The binder covered a mostly helical, largely hydrophobic surface of a TetR/AcrR family transcriptional regulator from Klebsiella pneumoniae, with charged side chains around its rim.

Target sequence: MARPTLHDKSETLGRAIHVFWRKGFSNTSIKDLEMALDMRPGSIYASFDSKAGLFTQALSVYATHQADKTRSVIQAQQNPLDGLLTLLCCFAQEKPDGQPSYACFLVKSLLEMENDEGEMKNLIRQHLLTMESIFGEYFQ

Starting binder, a 65-residue minibinder: SKLLKALKENPEYYEKIKKELEKAMKVWQNFLKKQGKKFSREETAKIMKSLGFDTEKLLKEFDKQ

The predicted pose of the binder on its target:
């Protein structure tokens, strides 16, 4: 049997992003994760410590990809107005289910956690501050 | 800022950016309403600001031109 690799963990977190984006944190059971990740609960806990640990890692991977994409769009444009138009088009794009294509998982997670005062809400806010910082440099 | 300076030098972009901004605002407002929150246009603008787009500042700047 092949041992877990960094590539396998990246694929696992991608599957976790998809499940958590669709169902939300609270509505996602360990059984849902077993099926989506093709992992036993013991392996999930060994890799990620908890459902919350998996969720925060999934959010962090997602947020990093969104930030990298945003920086790439900005860096590819010689004219900052074309960069702004491209970013606005991304914000205006909808998936077939009517959800925004850009940063939707972060916002859904923030709304789910809006009444929580825990670490998870703070981590989501820090990711949003990173996004705001990238755009602030562009607009300021 | 680089963006505001570019807008002053390239006023032909105003209608393009305004059009895309309004589309994005509408998409996000409709999405937020579907999440069980009845967000006003102003509340939707606050969410977009946390993602980096200060839509109210941009619209005010466009109105000055």
């Amino acid at each position: 049997m092949a041992r877990p690799t960094l590539h396998d963990k990246s694929e696992t977190l991608g599957r976790a992003i998809h499940v958590f984006w669709r169902k939300g944190f609270s509505n996602t059971s360990i059984k849902d994760l077993e099926m989506a990740l093709d992992m036993r609960p013991g392996s999930i806990y060994a890799s990620f410590d908890s459902k919350a640990g998996l969720f925060t890692q999934a959010l962090s991977v997602y947020a990093t990809h969104q930030a990298d994409k945003t920086r790439s769009v900005i860096q590819a444009q010689q004219n900052p107005l074309d960069g702004l138009l491209t970013l606005l088009c991304c914000f205006a794009q909808e998936k077939p289910d009517g959800q925004p294509s850009y940063a939707c998982f972060l916002v859904k997670s923030l709304l789910e956690m809006e009444n929580d005062e825990g670490e998870m809400k703070n981590l989501i806010r820090q990711h949003l501050l990173t996004m705001e910082s990238i755009f602030g440099e562009y607009f300021q | 800022s680089k963006l505001l300076k570019a807008l002053k030098e390239n006023p032909e972009y105003y209608e393009k950016i305004k059009k895309e901004l309004e589309k994005a605002m509408k998409v996000w407002q409709n999405f937020l309403k579907k999440q069980g929150k009845k967000f006003s246009r102003e509340e939707t603008a606050k969410i977009m600001k946390s993602l980096g787009f200060d839509t109210e500042k941009l619209l005010k700047e466009f109105d000055k031109q």

All structures were predicted, and every effect came from comparing modelled interfaces, not from measurement. Each candidate was judged against the template, the best design so far. Below, residues numbered up to 65 belong to the binder, and higher numbers to the target.

The first candidate had arginine in place of Glu20, which lay against Leu85, Leu88 and Cys89, and tyrosine in place of Leu51, which touched Phe91, Ala103 and Val107. It was predicted to bind more weakly. Arg20 and Tyr51 hydrogen-bonded to the backbones of Leu85 and Ala103, respectively, and Tyr51 reached Leu128 and Met131. These added contacts did not explain the loss, though burying polar groups may have been costly.

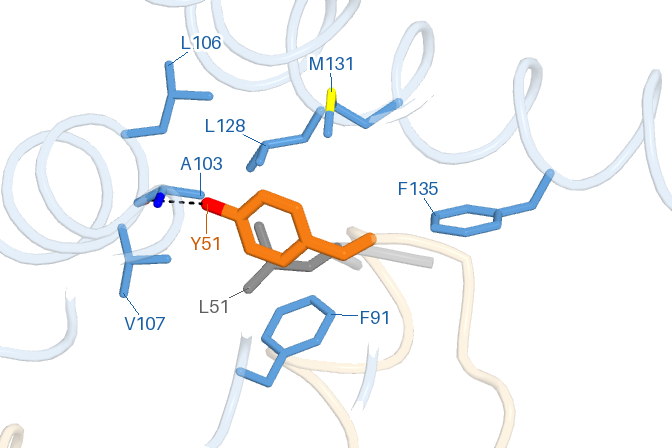
Tyrosine (orange) in place of Leu51 (gray), with target residues in blue, including Phe91, Ala103 and Val107. These views use one predicted model apiece and draw its polar contacts as dashes; the text follows the consensus of the predictions, so the two can differ.

Next came histidine in place of the peripheral Lys2, arginine in place of Ile17, glutamate in place of Ala24 and isoleucine in place of Leu51. Ile17 had rested on Leu81, Leu84 and Leu85, and Ala24 on Phe91 and Ala92. The predicted loss was large, with no reliable binding pose. Charges at the hydrophobic contacts of positions 17 and 24 were plausible causes.

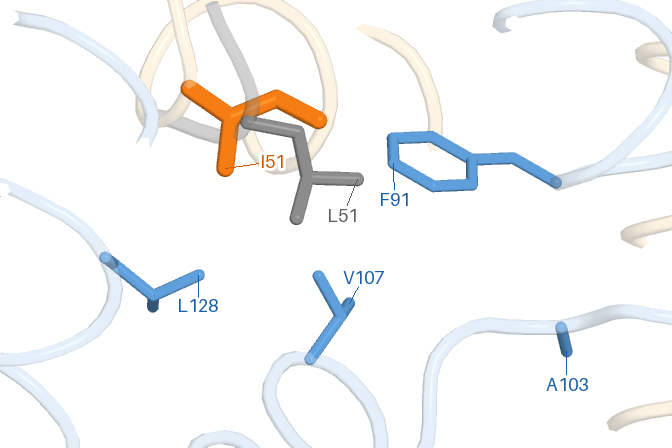
Isoleucine in place of Leu51, near Phe91, Ala103 and Val107.

Another candidate carried valine in place of Tyr13, aspartate in place of Glu20, and glutamate in place of both Phe31 and Leu51. Tyr13 had hydrogen-bonded to Asn79 and Asp82, while Phe31 met Gln99, Pro100, Cys104 and Lys108. The calculation strongly disfavored it and could not place it confidently. Valine lacks tyrosine's hydroxyl, and carboxylates probably made poor substitutes for nonpolar packing.

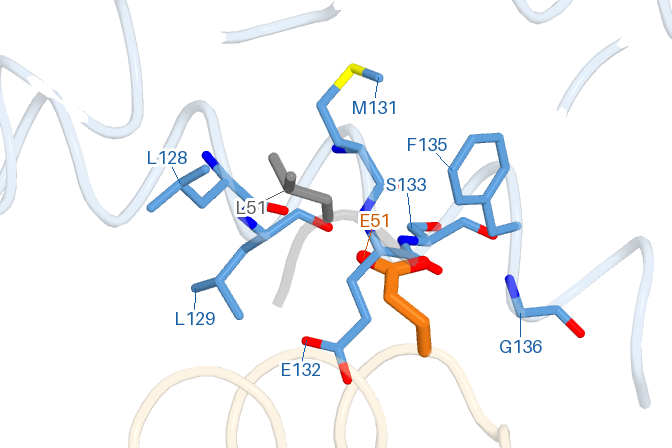
Glutamate in place of Leu51, overlaid on the template's pose near Met131, Glu132 and Phe135.

Aspartate in place of Ser1 and leucine in place of Asn10 were combined with arginine in place of Ala24 and leucine in place of Phe31. Ser1 had grazed Phe139 and Gln140, and Asn10 touched Leu81. Much weaker binding was predicted, and the pose was uncertain. Arginine may have crowded the space beside Phe91, or leucine may have covered less than the ring it replaced.

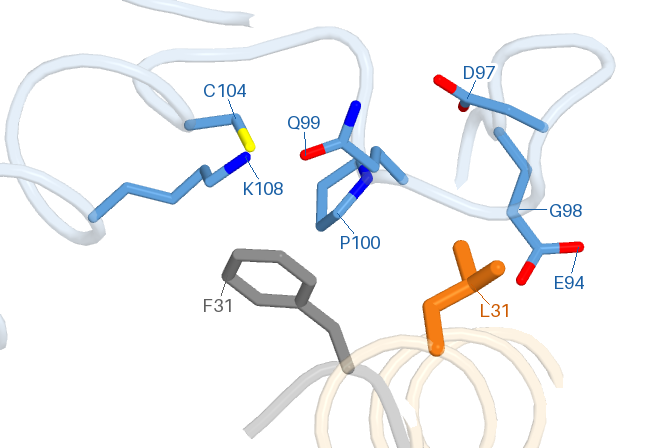
Leucine in place of Phe31, overlaid on the template's pose near Pro100, Cys104 and Lys108.

Tryptophan in place of Phe39 changed a loop residue that only brushed Leu111. This was predicted to be neutral, and the template stayed. Trp39 made no lasting target contact, suggesting that the position lay outside the working interface.

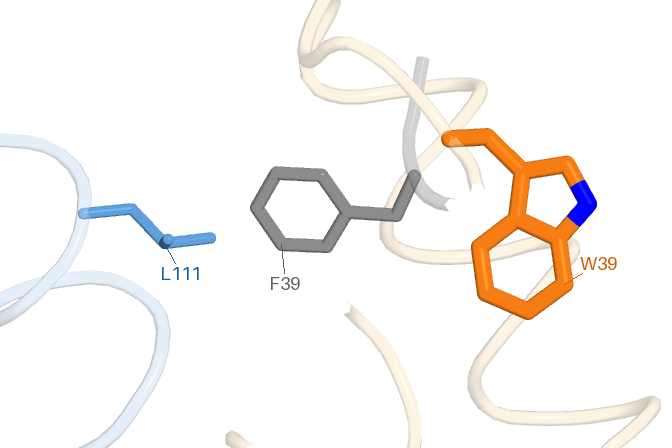
Tryptophan in place of Phe39, with Leu111.

The next candidate had arginine in place of Leu3 and Leu7, and methionine in place of Leu4 and Leu51. Leu3 had contacted Leu84 and Phe139, and Leu7 had touched Leu81, while Leu4 had no regular partner. The set was predicted to be strongly deleterious, and no dependable complex emerged. The arginines probably spoiled the first helix's hydrophobic face.

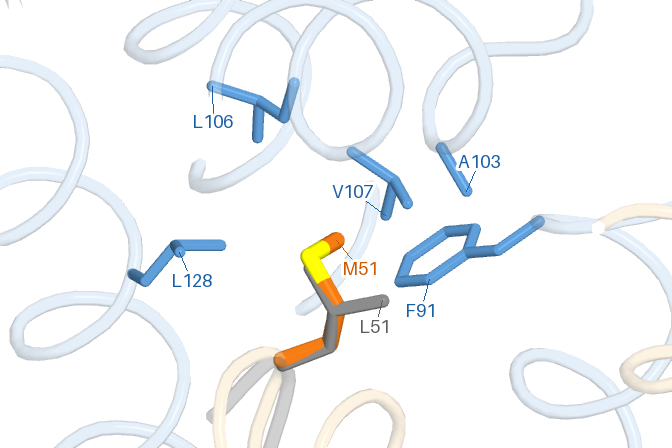
Methionine in place of Leu51, near Phe91, Ala103 and Val107.

Tryptophan in place of Tyr13 and lysine in place of Ile17, both neighbors of Leu81 and Leu85, came with arginine in place of Lys2 and alanine in place of Leu32, which skimmed Val107 and Leu111. A large predicted loss followed, without a trustworthy pose. Losing the tyrosine hydroxyl or putting a charge among leucines could each have contributed.

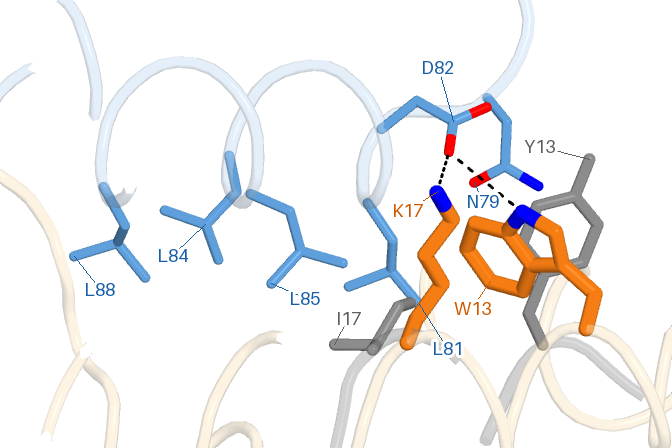
Tryptophan in place of Tyr13 and lysine in place of Ile17, near Asn79, Asp82 and Leu85.

Phenylalanine in place of Leu3, the partner of Leu84 and Phe139, was tried alone. Predicted binding was about the same, so it was not adopted. The ring kept both contacts and added Leu81, suggesting room for a larger hydrophobic group but little reward.

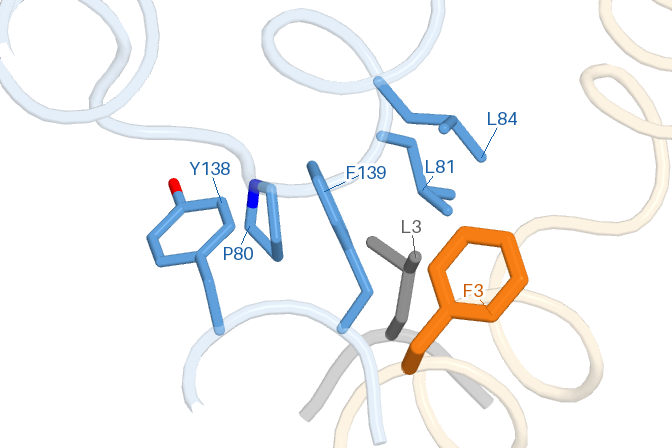
Phenylalanine in place of Leu3, near Leu81, Leu84 and Phe139.

Glutamine in place of Leu3 was paired with leucine in place of Ile17, both at positions touching Leu84. This candidate was predicted to bind far more weakly, with no convincing pose. Either the polar amide or the altered branching at position 17 might have disturbed the packing.

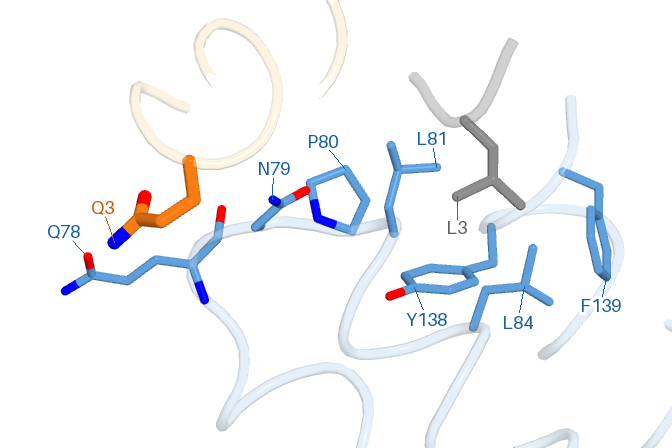
Glutamine in place of Leu3, overlaid on the template's pose near Leu81, Leu84 and Phe139.

Then came glutamate in place of Ser1, serine in place of Ala6, arginine in place of Lys37 and phenylalanine in place of Met48. Ala6 had touched Leu81, Lys37 had formed a salt bridge with Glu114, and Met48 had leaned on Phe91. The calculation disfavored the combination. Ser6 kept its contact, and Arg37 kept the bridge while adding a hydrogen bond to the Leu111 backbone. Neither Glu1 nor Phe48 engaged the target, and the lost contact with Phe91 may have mattered.

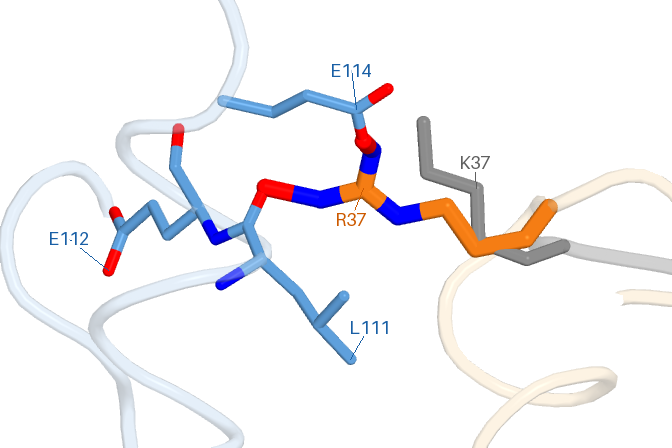
Arginine in place of Lys37, near Leu111 and Glu114.

Valine in place of Glu20, lysine in place of Ala24 and asparagine in place of Phe31 altered the stretch running from Leu85 to Lys108 on the target, and tyrosine in place of Leu58 changed a residue without steady contacts. The predicted loss was severe, and the binder could not be positioned reliably. Again, a long charged residue at 24 or the missing ring at 31 was a possible cause.

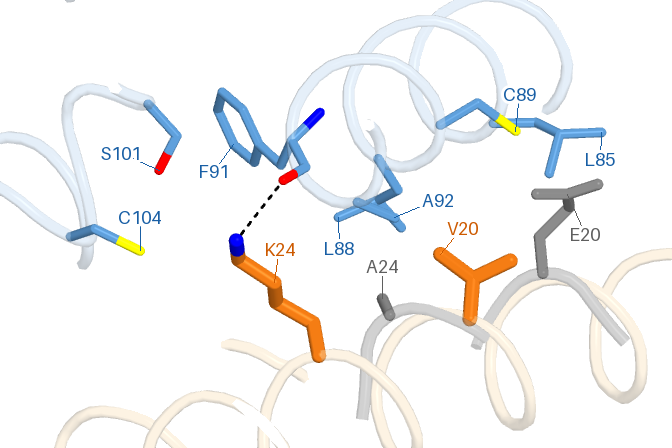
Valine in place of Glu20 and lysine in place of Ala24, near Leu88, Phe91 and Ala92.

Serine in place of Phe53 removed a ring that sat among Leu84, Leu87, Leu88, Phe91 and Phe135. It was predicted to bind more tightly and became the template. Ser53 touched only Phe91, and some contacts along the second helix lapsed, but Lys49 gained a salt bridge with Glu132. Despite its extensive packing, the ring may have kept the neighboring segment from settling against the target.

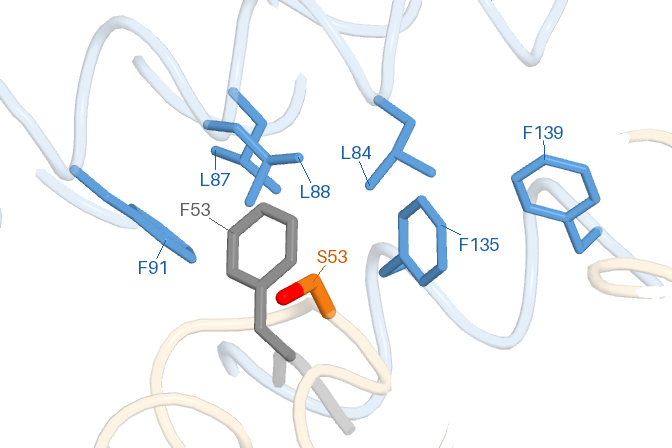
Serine in place of Phe53, near Leu84, Leu88, Phe91 and Phe135.

The following candidate had glycine in place of Ser53, beside Phe91, and tryptophan in place of Phe31, beside Pro100 and Cys104. The pair was predicted to be beneficial and was carried forward. Trp31 extended to Leu111, which Gln35 released. Gly53 hardly met the target, but Ser50 formed a backbone hydrogen bond with Glu132. Either the larger ring or glycine's flexibility could have helped.

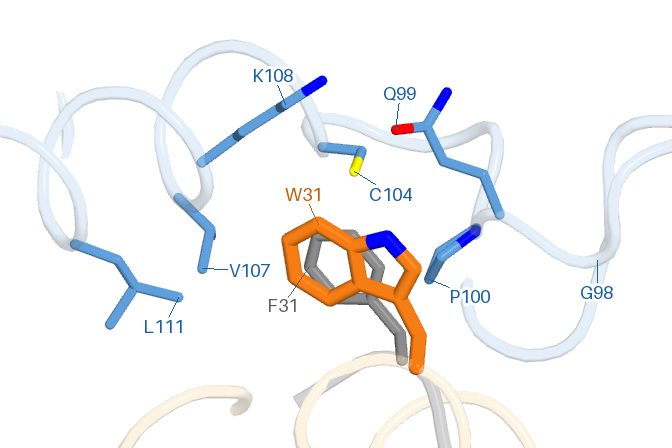
Tryptophan in place of Phe31, near Pro100, Cys104, Lys108 and Leu111.

Phenylalanine in place of Trp31 restored the original ring by Pro100, alongside histidine in place of Lys46, phenylalanine in place of Lys49 and lysine in place of Asp54. Of the last three, only Lys49 had a steady partner, Glu132. A predicted gain made this the template. Phe49 gave up the salt bridge and nestled among Phe91, Ala103, Leu106, Val107, Leu128, Met131 and Phe135. Lys54 lay along Phe135, Gly136 and Phe139, His46 grazed Glu132, and Phe31 traded Gln99 and Leu111 for Val107. Filling the hydrophobic pocket with Phe49 seemed the likeliest reason, though no candidate isolated it.

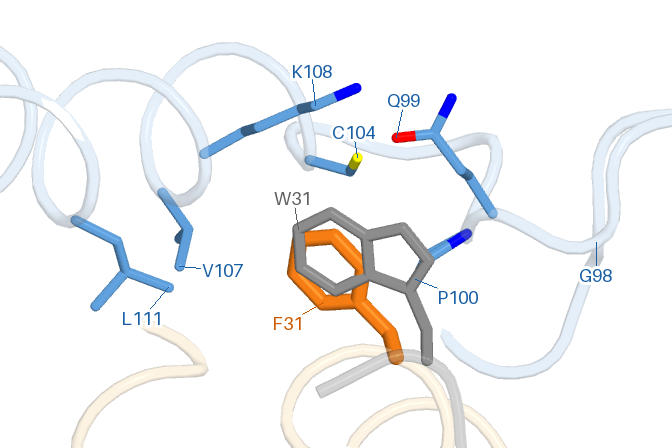
Phenylalanine in place of Trp31, near Pro100, Cys104, Val107 and Lys108.

Valine in place of Ile17, now resting on Leu84 and Leu85, came with arginine in place of Lys23, which scarcely reached Ala92. Binding was predicted to be much weaker. Val17 kept both partners and Arg23 lay against Ala92, so the contacts offered no clear explanation.

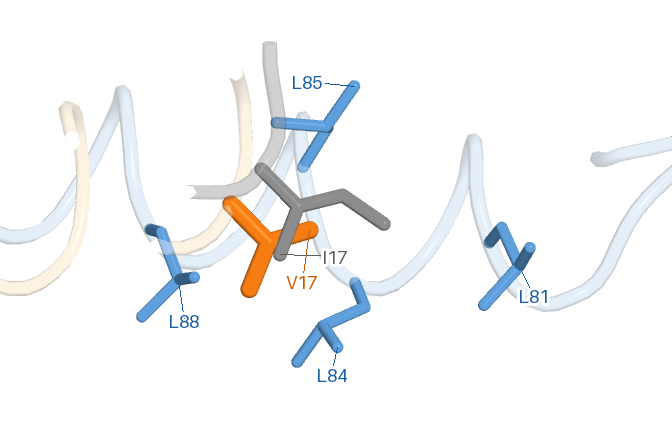
Valine in place of Ile17, near Leu84 and Leu85.

Another candidate had valine in place of Leu3, phenylalanine in place of Leu7, leucine in place of Phe31 and alanine in place of Ser50. Leu3 had spanned Pro80, Leu81, Tyr138 and Phe139, Leu7 had brushed Leu81, Phe31 had covered Pro100 and Val107, and Ser50 had hydrogen-bonded to Glu132. The calculation heavily disfavored it. Phe7 pressed on Leu81, but Val3 lost Pro80 and Leu81, Leu31 lost Val107, and Ala50 lost the hydrogen bond. Lys54 also left Phe135 and Gly136. The smaller side chains probably loosened several contacts at once.

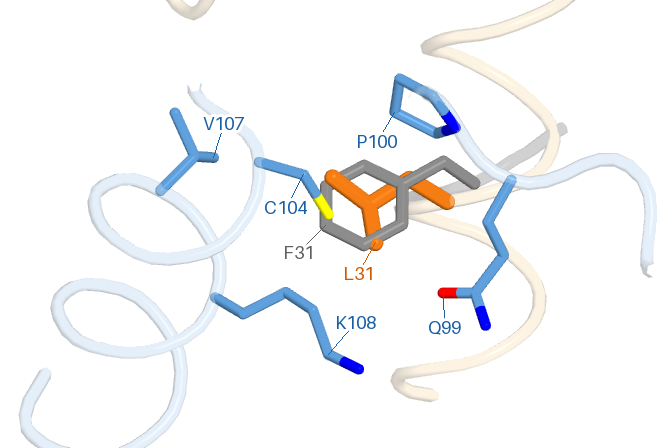
Leucine in place of Phe31, near Pro100, Cys104 and Val107.

The best design overall, confidently modelled and predicted to bind far more tightly than the start, had histidine in place of Lys46, phenylalanine in place of Lys49, glycine in place of Phe53 and lysine in place of Asp54.

Final binder: SKLLKALKENPEYYEKIKKELEKAMKVWQNFLKKQGKKFSREETAHIMFSLGGKTEKLLKEFDKQ

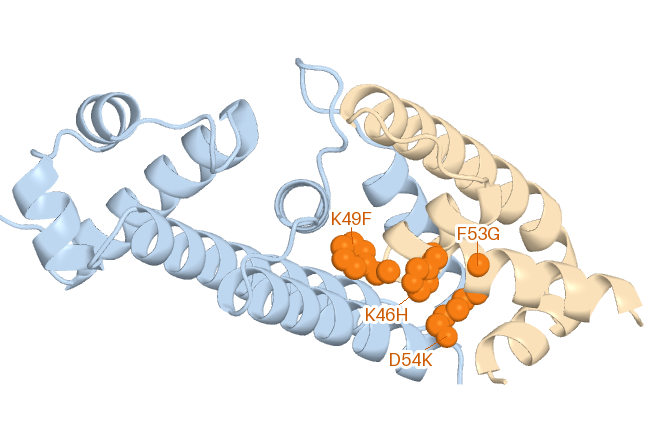
The final complex, with the target pale blue, the binder pale orange and the changed side chains as orange spheres.

For this target, the predictions favored a broad hydrophobic face: leucine or phenylalanine at 3 near Phe139, isoleucine at 17 against Leu84 and Leu85, alanine at 24 beside Phe91, an aromatic ring at 31 by Pro100, and phenylalanine at 49 in the pocket between Phe91 and Met131. Trp28, never mutated, and Leu51 also packed against Phe91, while Lys54 lay over Phe135. Position 53 was favored small, the only gain traced to a single mutation. At the rim, the best design paired Tyr13 with Asn79 and Asp82, Lys37 with Glu114, and Ser50 with Glu132. The predictions argued against bulk at 53 and against charged or polar side chains at 3, 17, 24 and 31, although those polar substitutions were only tried in combination with other mutations.